User: The target is the gp53-like C-terminal domain-containing protein from Enterobacteriaceae, a putative tail fiber protein. Where does this antibody Fv sit on it?

Target: MTGVFDSNGYLKIPAIIGGVKKTLIIQWGQGNNTPSATSQTSYPIPFPEKVFQVIPIGFQVAGNQQSFVTLNSTTPLDKFTWNGFFVPGGTAPSLSSQAGQVSCRYIVIGW

Starting Fv: VH: QVQLVQSGAEVKKPGASVKVSCKAFGYTSENDKVHWVRQAPGQGLEWVGWIKPSNGETNYAQKFQGRVTMTRDTSISTAYMELSRLRSDDTAVYYCARLKYEGDLLEIWGQGTMVTVSS VL: DIQMTQSPSSVSASVGDRVTIACRASESIENFLNWYQQRPGKAPQLLIYAASKLQSGVPSRFSGSGSGTDFTLTINSLQPEDFATYYCQQDYGFRLTFGGGTKLEIK

Computed backbone of the complex, before any changes:
């Protein structure tokens, strides 16, 4: 098994599925939002074949505001897109368009 | 100001190799890709490949597989592209660039490096 | 790799005209499509990213539309400084490709 164990990292897990050698890849990391409403985060390495699932969690950098994220595109082999939202105290959620206001921590699984 | 500065023009004979440098000044993200794009005289843009300076990962256009090598030296914020077994149809301006994507605020092109391959 | 087909290869138009340039991908690229302008002797400059989002500092007469495989760059009220070559480029895959370009000539 090979991988990089860092805050943005991955692990390759070899397997035999239906008599065929396949490599499961688990990756993790963080991205920050951009001034455009939609943000893009690149995986540490591209998946050779397919992304199964992206599991995101919104992460607020500072303050007493809540944040969450929604997924946009998850089909590319090397990246996904997402939207970040913040909730200033007692108000409706707002789509974030300030760079770095919302970050997305993620785990992604594919092969 | 953020800018990419490339090495100077090169003249090479067929069969030789060329190595073009691209030095970053100002703020750059080491997790960003540095792209190389070439343009033959009077022709369109052609993507050569990219390198991630943070981990050295590369991806090359299929046309250049086996002839191009991209490297970096993070201590001097410099990316390199080396193209081997040069042919006359490799004559082009070679750009390094940081291309915009929805995780980045900046799009930056180097000034270009003319590489001429002639007998 | 994903092939990008641009049409027309060239177009002549007058100042004030509306110009439309088409770009087609060989497979769906969702909205991962960028448009560049290149003036003679200069590096390319980004106009549109994510199919329809205008890059900072680009005049509002430029617009992009489309998703999936078919994309359009539109220039409303053509200006003399718009004389240039325009390229589409996909970044859906981790290997990028450019369209062949469209040269815009002012009559």
């Amino acid at each position: 098994m090979t991988g990089v164990f860092d805050s943005n990292g991955y692990l390759k897990i070899p397997a035999i599925i239906g008599g065929v050698k396949k490599t499961l890849i688990i990756q993790w990391g963080q991205g920050n939002n951009t001034p455009s409403a939609t943000s893009q985060t690149s995986y540490p390495i591209p998946f050779p074949e397919k992304v199964f699932q992206v599991i995101p969690i919104g992460f607020q950098v500072a303050g007493n505001q809540q944040s969450f994220v929604t997924l946009n595109s998850t089909t590319p082999l090397d990246k996904f897109t997402w939207n970040g939202f913040f909730v200033p105290g007692g108000t409706a959620p707002s789509l974030s368009s300030q760079a770095g206001q919302v970050s997305c921590r993620y785990i992604v699984i594919g092969w | 100001q953020v800018q990419l500065v490339q090495s100077g023009a090169e003249v090479k004979k067929p069969g030789a190799s060329v190595k073009v440098s691209c030095k970053a000044f100002g703020y750059t993200s080491e997790n960003d890709k540095v792209h190389w794009v070439r343009q033959a005289p009077g022709q369109g843009l052609e993507w050569v490949g990219w390198i991630k300076p943070s981990n050295g990962e590369t991806n090359y256009a299929q046309k250049f597989q086996g002839r191009v090598t991209m490297t970096r030296d993070t201590s001097i914020s410099t990316a390199y592209m080396e193209l081997s077994r040069l042919r006359s149809d490799d004559t082009a301006v070679y750009y390094c660039a940081r291309l915009k994507y929805e995780g980045d605020l900046l799009e930056i092109w180097g000034q270009g490096t003319m590489v001429t391959v002639s007998s | 790799d994903i092939q990008m087909t641009q049409s027309p290869s060239s177009v002549s138009a007058s100042v004030g005209d509306r110009v439309t340039i088409a770009c087609r991908a060989s497979e769906s690229i969702e909205n991962f499509l960028n448009w560049y302008q290149q003036r003679p002797g200069k590096a390319p400059q980004l106009l549109i990213y994510a199919a329809s989002k205008l890059q900072s500092g680009v005049p509002s007469r430029f617009s992009g539309s489309g998703s999936g495989t078919d994309f359009t760059l539109t220039i409303n009220s053509l200006q003399p400084e718009d004389f240039a070559t325009y390229y589409c480029q996909q970044d859906y895959g981790f290997r990028l490709t450019f369209g062949g370009g469209t040269k815009l000539e002012i009559k």

Reply: It covers a patch of strands and loops, mainly around target Gln40 to Pro46 and Ser73 to Thr81. Numbering runs sequentially along each chain. All structures and binding effects here are computed, not measured.

User: Weaker or stronger: the mutant with VH lysine 52 to arginine, tyrosine 101 to phenylalanine and glutamate 102 to isoleucine? VH Lys52 hydrogen-bonds to the backbone of target Tyr43 and Pro44, while the other two meet target Gln40.

Reply: Far weaker, by prediction. No reliable pose emerges, and no single substitution can be blamed.

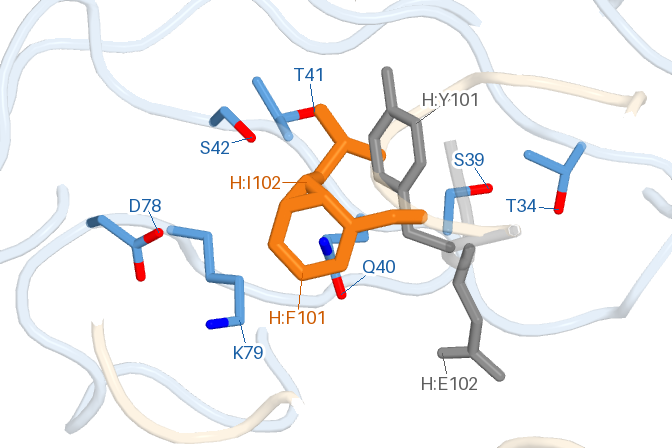
VH tyrosine 101 to phenylalanine and glutamate 102 to isoleucine are overlaid on the parent pose near target Gln40, with old side chains gray, new ones orange and target residues blue. Dashes in these pictures mark polar contacts in a single prediction; a bond that most other predictions lack is treated as absent in the text.

User: Are VH tyrosine 101 to glutamine, VL tyrosine 92 to aspartate and VL glycine 93 to lysine likely to make it stickier? The originals touch target Gln40, Pro76 and, faintly, Lys79, respectively.

Reply: No, it is predicted to be far less sticky. Its placement is uncertain, though lost packing against target Pro76 may contribute.

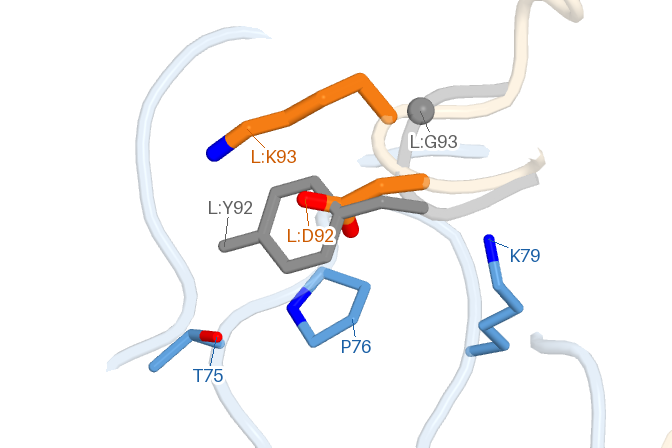
VL tyrosine 92 to aspartate and glycine 93 to lysine are overlaid on the parent pose near target Pro76 and Lys79.

User: What does VH glutamate 102 to aspartate do to affinity? The glutamate lies against target Thr38, Ser39 and Gln40, sharing a backbone hydrogen bond with the last.

Reply: It reduces predicted affinity and leaves no dependable pose. Keeping the charge is apparently not enough.

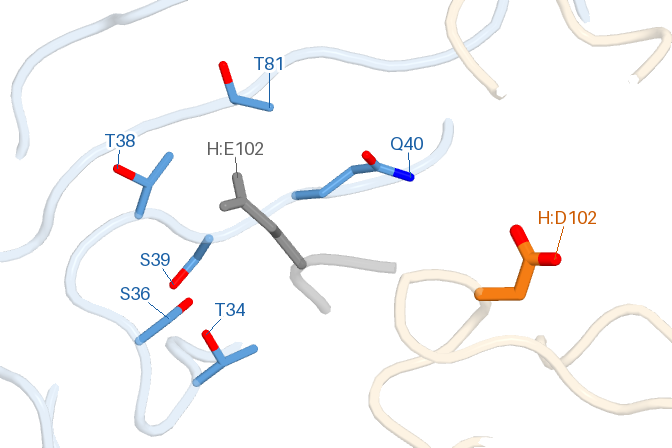
VH glutamate 102 to aspartate is overlaid on the parent pose near target Thr38 and Gln40.

User: Weaker or stronger with VH glycine 103 to aspartate? The glycine just grazes target Thr34.

Reply: Far weaker in the model, with no clear placement. This CDR-H3 position may need glycine's small size or flexibility.

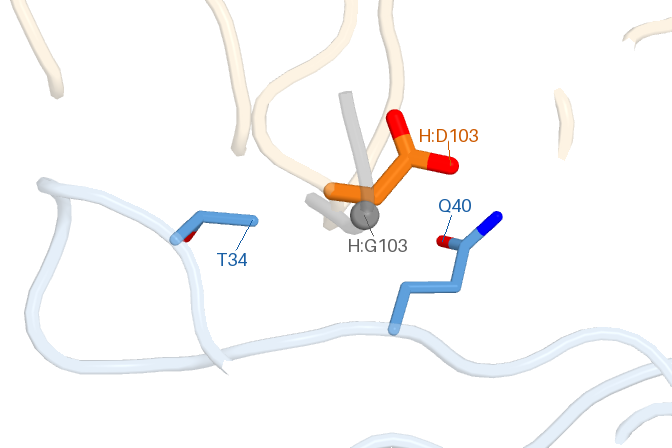
VH glycine 103 to aspartate is overlaid on the parent pose near target Thr34 and Gln40.

User: Is VL tyrosine 92 to valine likely to make it stickier? The tyrosine rests on target Pro76, and its backbone hydrogen-bonds to target Lys79.

Reply: No, predicted binding falls sharply, so the starting Fv remains the parent sequence. The pose is unresolved, but valine probably cannot cover the proline as an aromatic ring does.

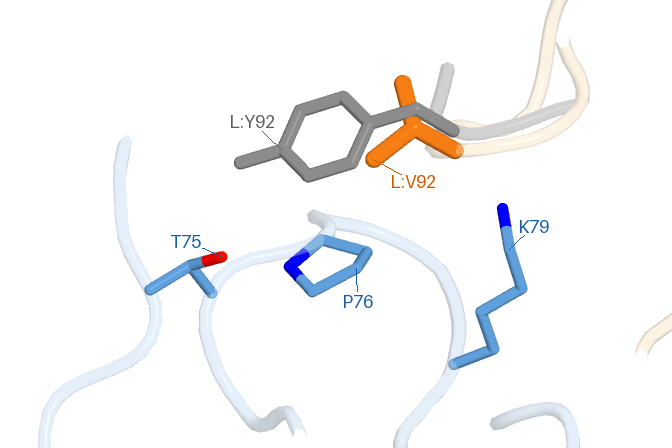
VL tyrosine 92 to valine is overlaid on the parent pose near target Pro76 and Lys79.

User: What does VH glutamate 57 to valine do to affinity? The glutamate leans on target Ile45.

Reply: It raises predicted affinity greatly, and this mutant becomes the parent sequence. Valine touches the same isoleucine, probably offering a nonpolar partner without the cost of stripping water from a charge.

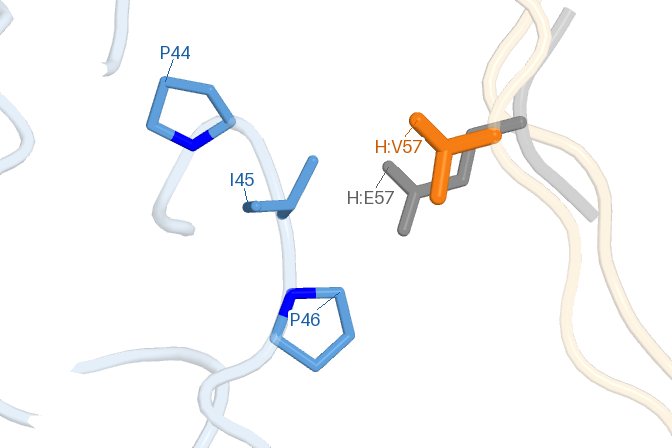
VH glutamate 57 to valine is shown beside target Ile45 and Pro46.

User: Weaker or stronger with VL phenylalanine 94 to valine? The ring contacts target Pro46, Leu77 and Asp78.

Reply: Stronger, as modelled, and the substitution is kept. Valine meets the same residues, so the contacts don't explain the gain; a smaller side chain may simply fit better.

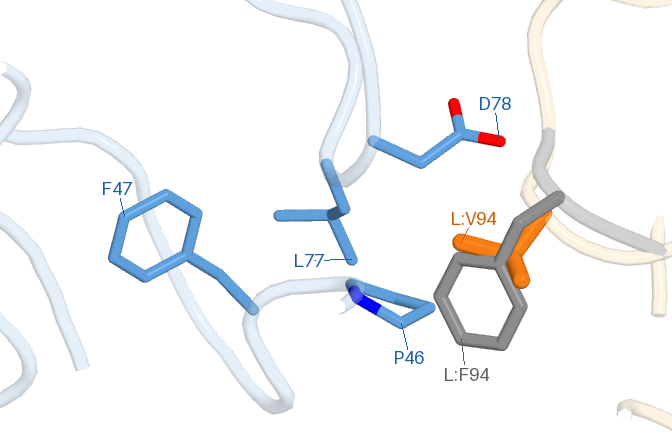
VL phenylalanine 94 to valine is shown beside target Pro46, Leu77 and Asp78.

User: Are VH leucine 99 to proline, VH glutamate 102 to threonine and VL leucine 96 to arginine likely to make it stickier? Neither leucine consistently touches the target, and the glutamate now rests on target Thr38.

Reply: Yes, it is predicted to be stickier, and all three join the parent sequence. VL Arg96 forms a salt bridge with target Asp78, although it sits near the positive target Lys79. VH Thr102 meets target Asn32, while VH Pro99 makes no lasting contact.

Elsewhere, VH Lys33 and Asp104 gain hydrogen bonds to target Ser42 and Gln40, respectively, and VL Tyr92 loses those to target Thr75 and Lys79. The salt bridge plausibly helps, but no substitution can be credited individually.

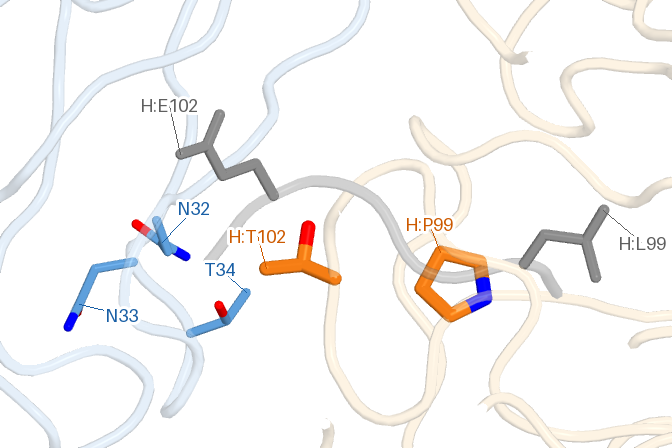
VH glutamate 102 to threonine and leucine 99 to proline are shown with target Asn32, the old binder overlaid on the new pose.

User: What does VL tyrosine 49 to leucine do to affinity? This framework tyrosine touches target Ser36 and hydrogen-bonds to the backbone of target Ala37.

Reply: It leaves predicted affinity about the same. Leucine loses the bond and only brushes target Ser36, suggesting these contacts add little.

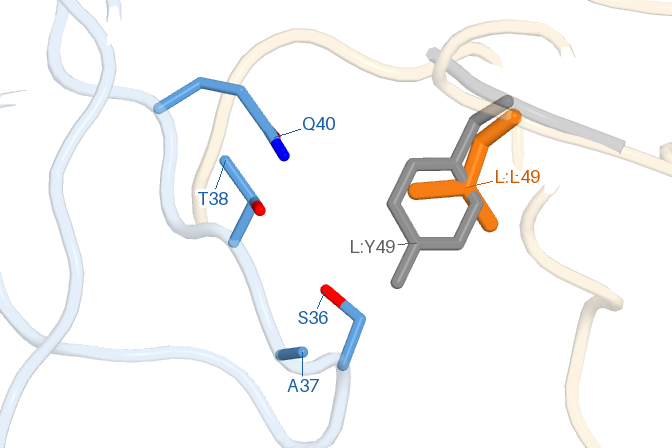
VL tyrosine 49 to leucine is shown beside target Ser36 and Ala37.

User: Weaker or stronger with VH tyrosine 101 to phenylalanine alone? The tyrosine now lies against target Ala99.

Reply: Neither, by prediction. Phenylalanine touches target Pro35 and Ala99, while VL Tyr49 loses its bond to target Ala37. The hydroxyl seems dispensable.

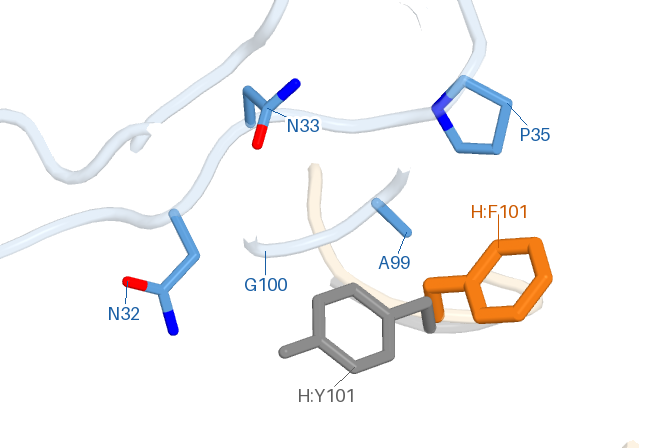
VH tyrosine 101 to phenylalanine is shown beside target Pro35 and Ala99.

User: Is VH lysine 52 to arginine alone likely to make it stickier? The lysine hydrogen-bonds to the backbone of target Tyr43.

Reply: No, predicted binding is essentially unchanged, although arginine bonds to the backbone of target Ser42 and Tyr43 and touches target Pro44. With two of the first mutant's substitutions tolerated singly, suspicion falls on VH Ile102, but the parent sequence has since changed.

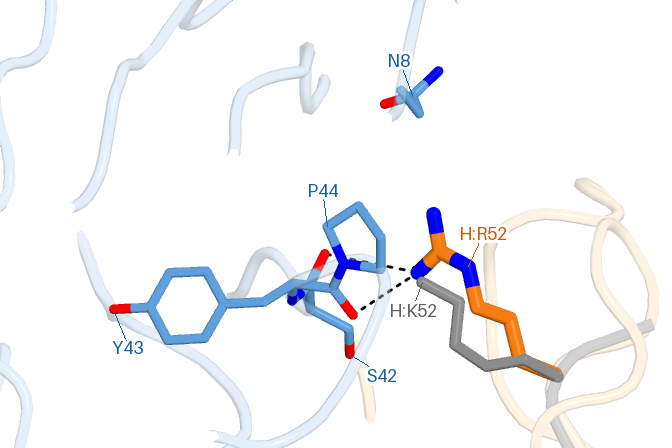
VH lysine 52 to arginine is shown beside target Ser42, Tyr43 and Pro44.

User: What does VH aspartate 104 to glutamine do to affinity? The aspartate has a salt bridge to target Lys79 and a backbone hydrogen bond to target Gln40, but lies near the negative target Asp78.

Reply: It reduces predicted affinity. Glutamine still touches both partners but loses the bridge and the bond, which probably outweigh any repulsion from target Asp78.

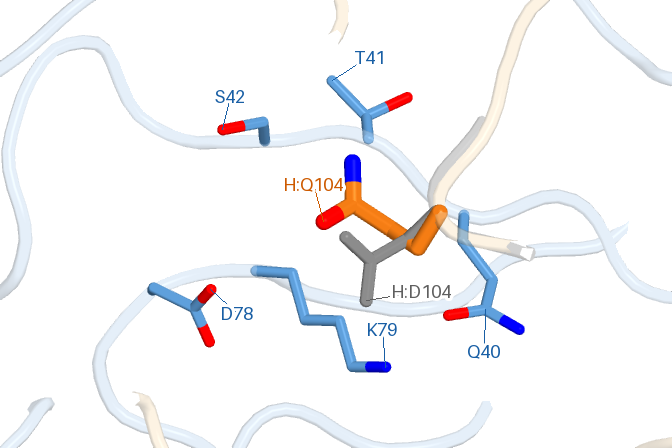
VH aspartate 104 to glutamine is shown beside target Gln40, Asp78 and Lys79.

User: Weaker or stronger with VH aspartate 104 to histidine, starting from those same contacts?

Reply: Weaker, as computed. Histidine keeps the backbone bond to target Gln40 but lacks the salt bridge. That points to the negative charge, although some neighboring packing is also lost.

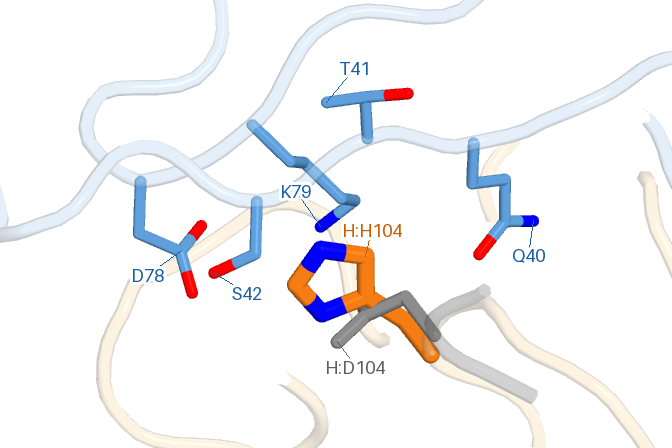
VH aspartate 104 to histidine is shown beside target Gln40 and Lys79.

User: Is VH tyrosine 101 to glutamine, replacing the ring against target Ala99, likely to make it stickier?

Reply: No, it is expected to bind about equally. Glutamine scarcely reaches target Ala99, so this parent sequence seems not to need a ring there.

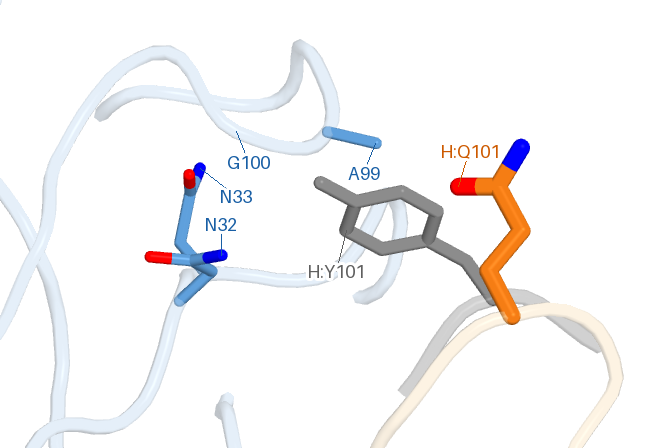
VH tyrosine 101 to glutamine is shown beside target Asn32 and Ala99.

User: What does VL glutamine 55 to asparagine do to affinity? The glutamine lightly touches target Ser36.

Reply: Predicted affinity hardly moves. The shorter asparagine has no regular target contact, so that touch is probably incidental.

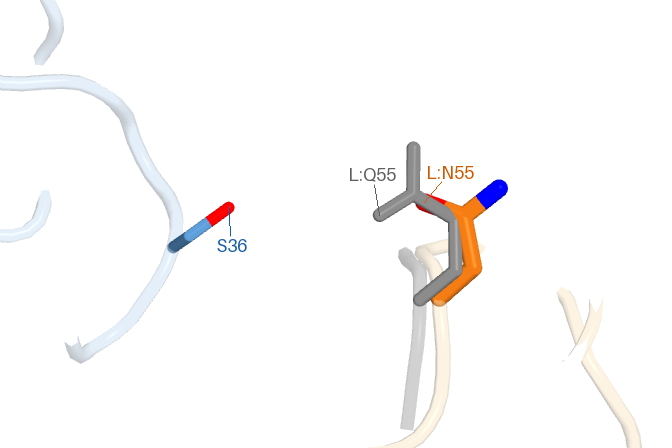
VL glutamine 55 to asparagine is shown with target Ser36.

User: Weaker or stronger with VH aspartate 104 to tryptophan, VL tyrosine 49 to leucine and VL aspartate 91 to glutamine? Both aspartates form salt bridges with target Lys79, and the tyrosine contacts target Ser36 and Ala37.

Reply: Far weaker, by prediction. VH Trp104 hydrogen-bonds to target Gln40 and VL Gln91 keeps a backbone bond to target Lys79, but both salt bridges vanish. Since VL Leu49 is tolerated alone, lost charge pairing is the likely cause, perhaps worsened by tryptophan's bulk.

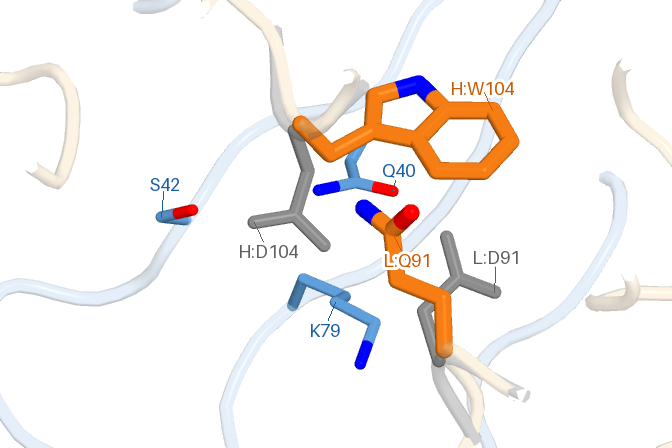
VH aspartate 104 to tryptophan and VL aspartate 91 to glutamine are shown beside target Gln40 and Lys79.

User: Is VH lysine 52 to phenylalanine likely to make it stickier? The lysine's partner is still the backbone of target Tyr43.

Reply: No, modelled binding stays about level. The ring lies against target Ser42 and Pro44, perhaps making up for the lost hydrogen bond.

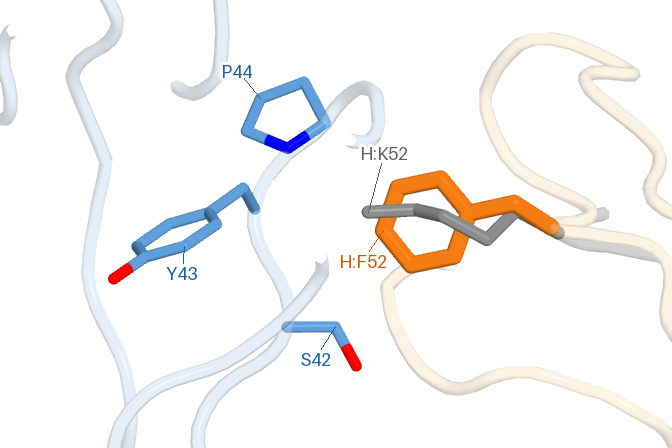
VH lysine 52 to phenylalanine is shown beside target Ser42 and Pro44.

User: What does VH asparagine 31 to serine do to affinity? The asparagine skims target Asn8 and Ser42.

Reply: It leaves computed affinity much as it is. Serine retains only a faint contact with target Ser42, consistent with a peripheral position.

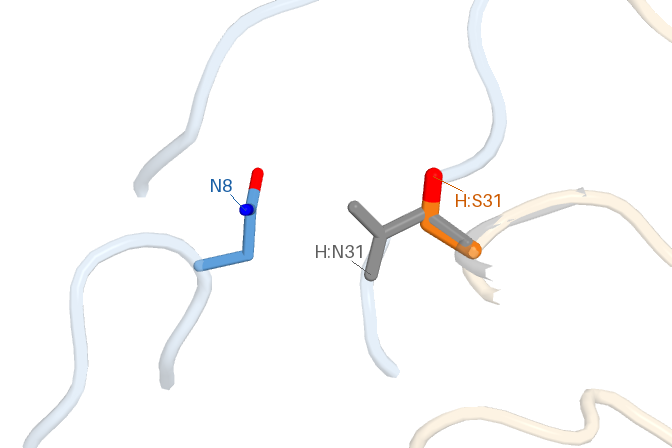
VH asparagine 31 to serine is shown with target Asn8.

User: Which design comes out best overall?

Reply: The one carrying VH Val57, Pro99 and Thr102 with VL Val94 and Arg96. It is predicted to bind far better than the starting Fv, and its interface is confidently modelled.

Final Fv: VH: QVQLVQSGAEVKKPGASVKVSCKAFGYTSENDKVHWVRQAPGQGLEWVGWIKPSNGVTNYAQKFQGRVTMTRDTSISTAYMELSRLRSDDTAVYYCARPKYTGDLLEIWGQGTMVTVSS VL: DIQMTQSPSSVSASVGDRVTIACRASESIENFLNWYQQRPGKAPQLLIYAASKLQSGVPSRFSGSGSGTDFTLTINSLQPEDFATYYCQQDYGVRRTFGGGTKLEIK

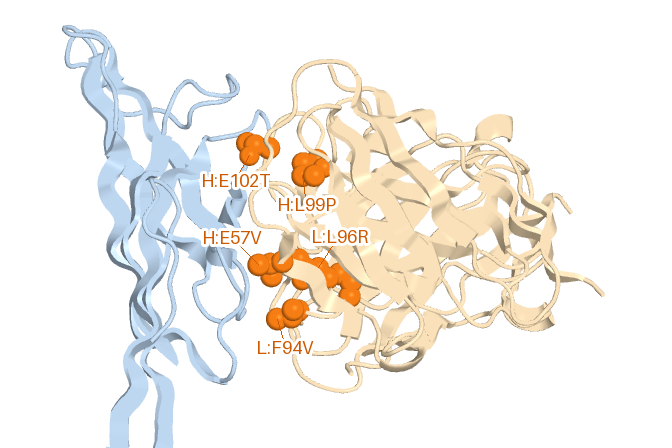
The final complex shows the target in pale blue and the binder in pale orange, with substituted side chains as orange spheres.

User: What does this target want from a binder?

Reply: The predictions favor complementary charges around target Asp78 and Lys79: positive VH Lys33 and VL Arg96 for the first, negative VH Asp104 and VL Asp91 for the second. They also favor compact nonpolar side chains at VH 57 and VL 94, against target Ile45, Pro46 and Leu77. The aromatic VL Tyr92 and Phe32 cover target Pro76, though no mutant probes the phenylalanine.

VH 31, 52 and 101 and VL 49 and 55 tolerate the single substitutions tried. The predictions argue against neutralizing the acids facing target Lys79, removing the ring at VL 92, keeping glutamate at VH 57, or placing aspartate at VH 102 or 103.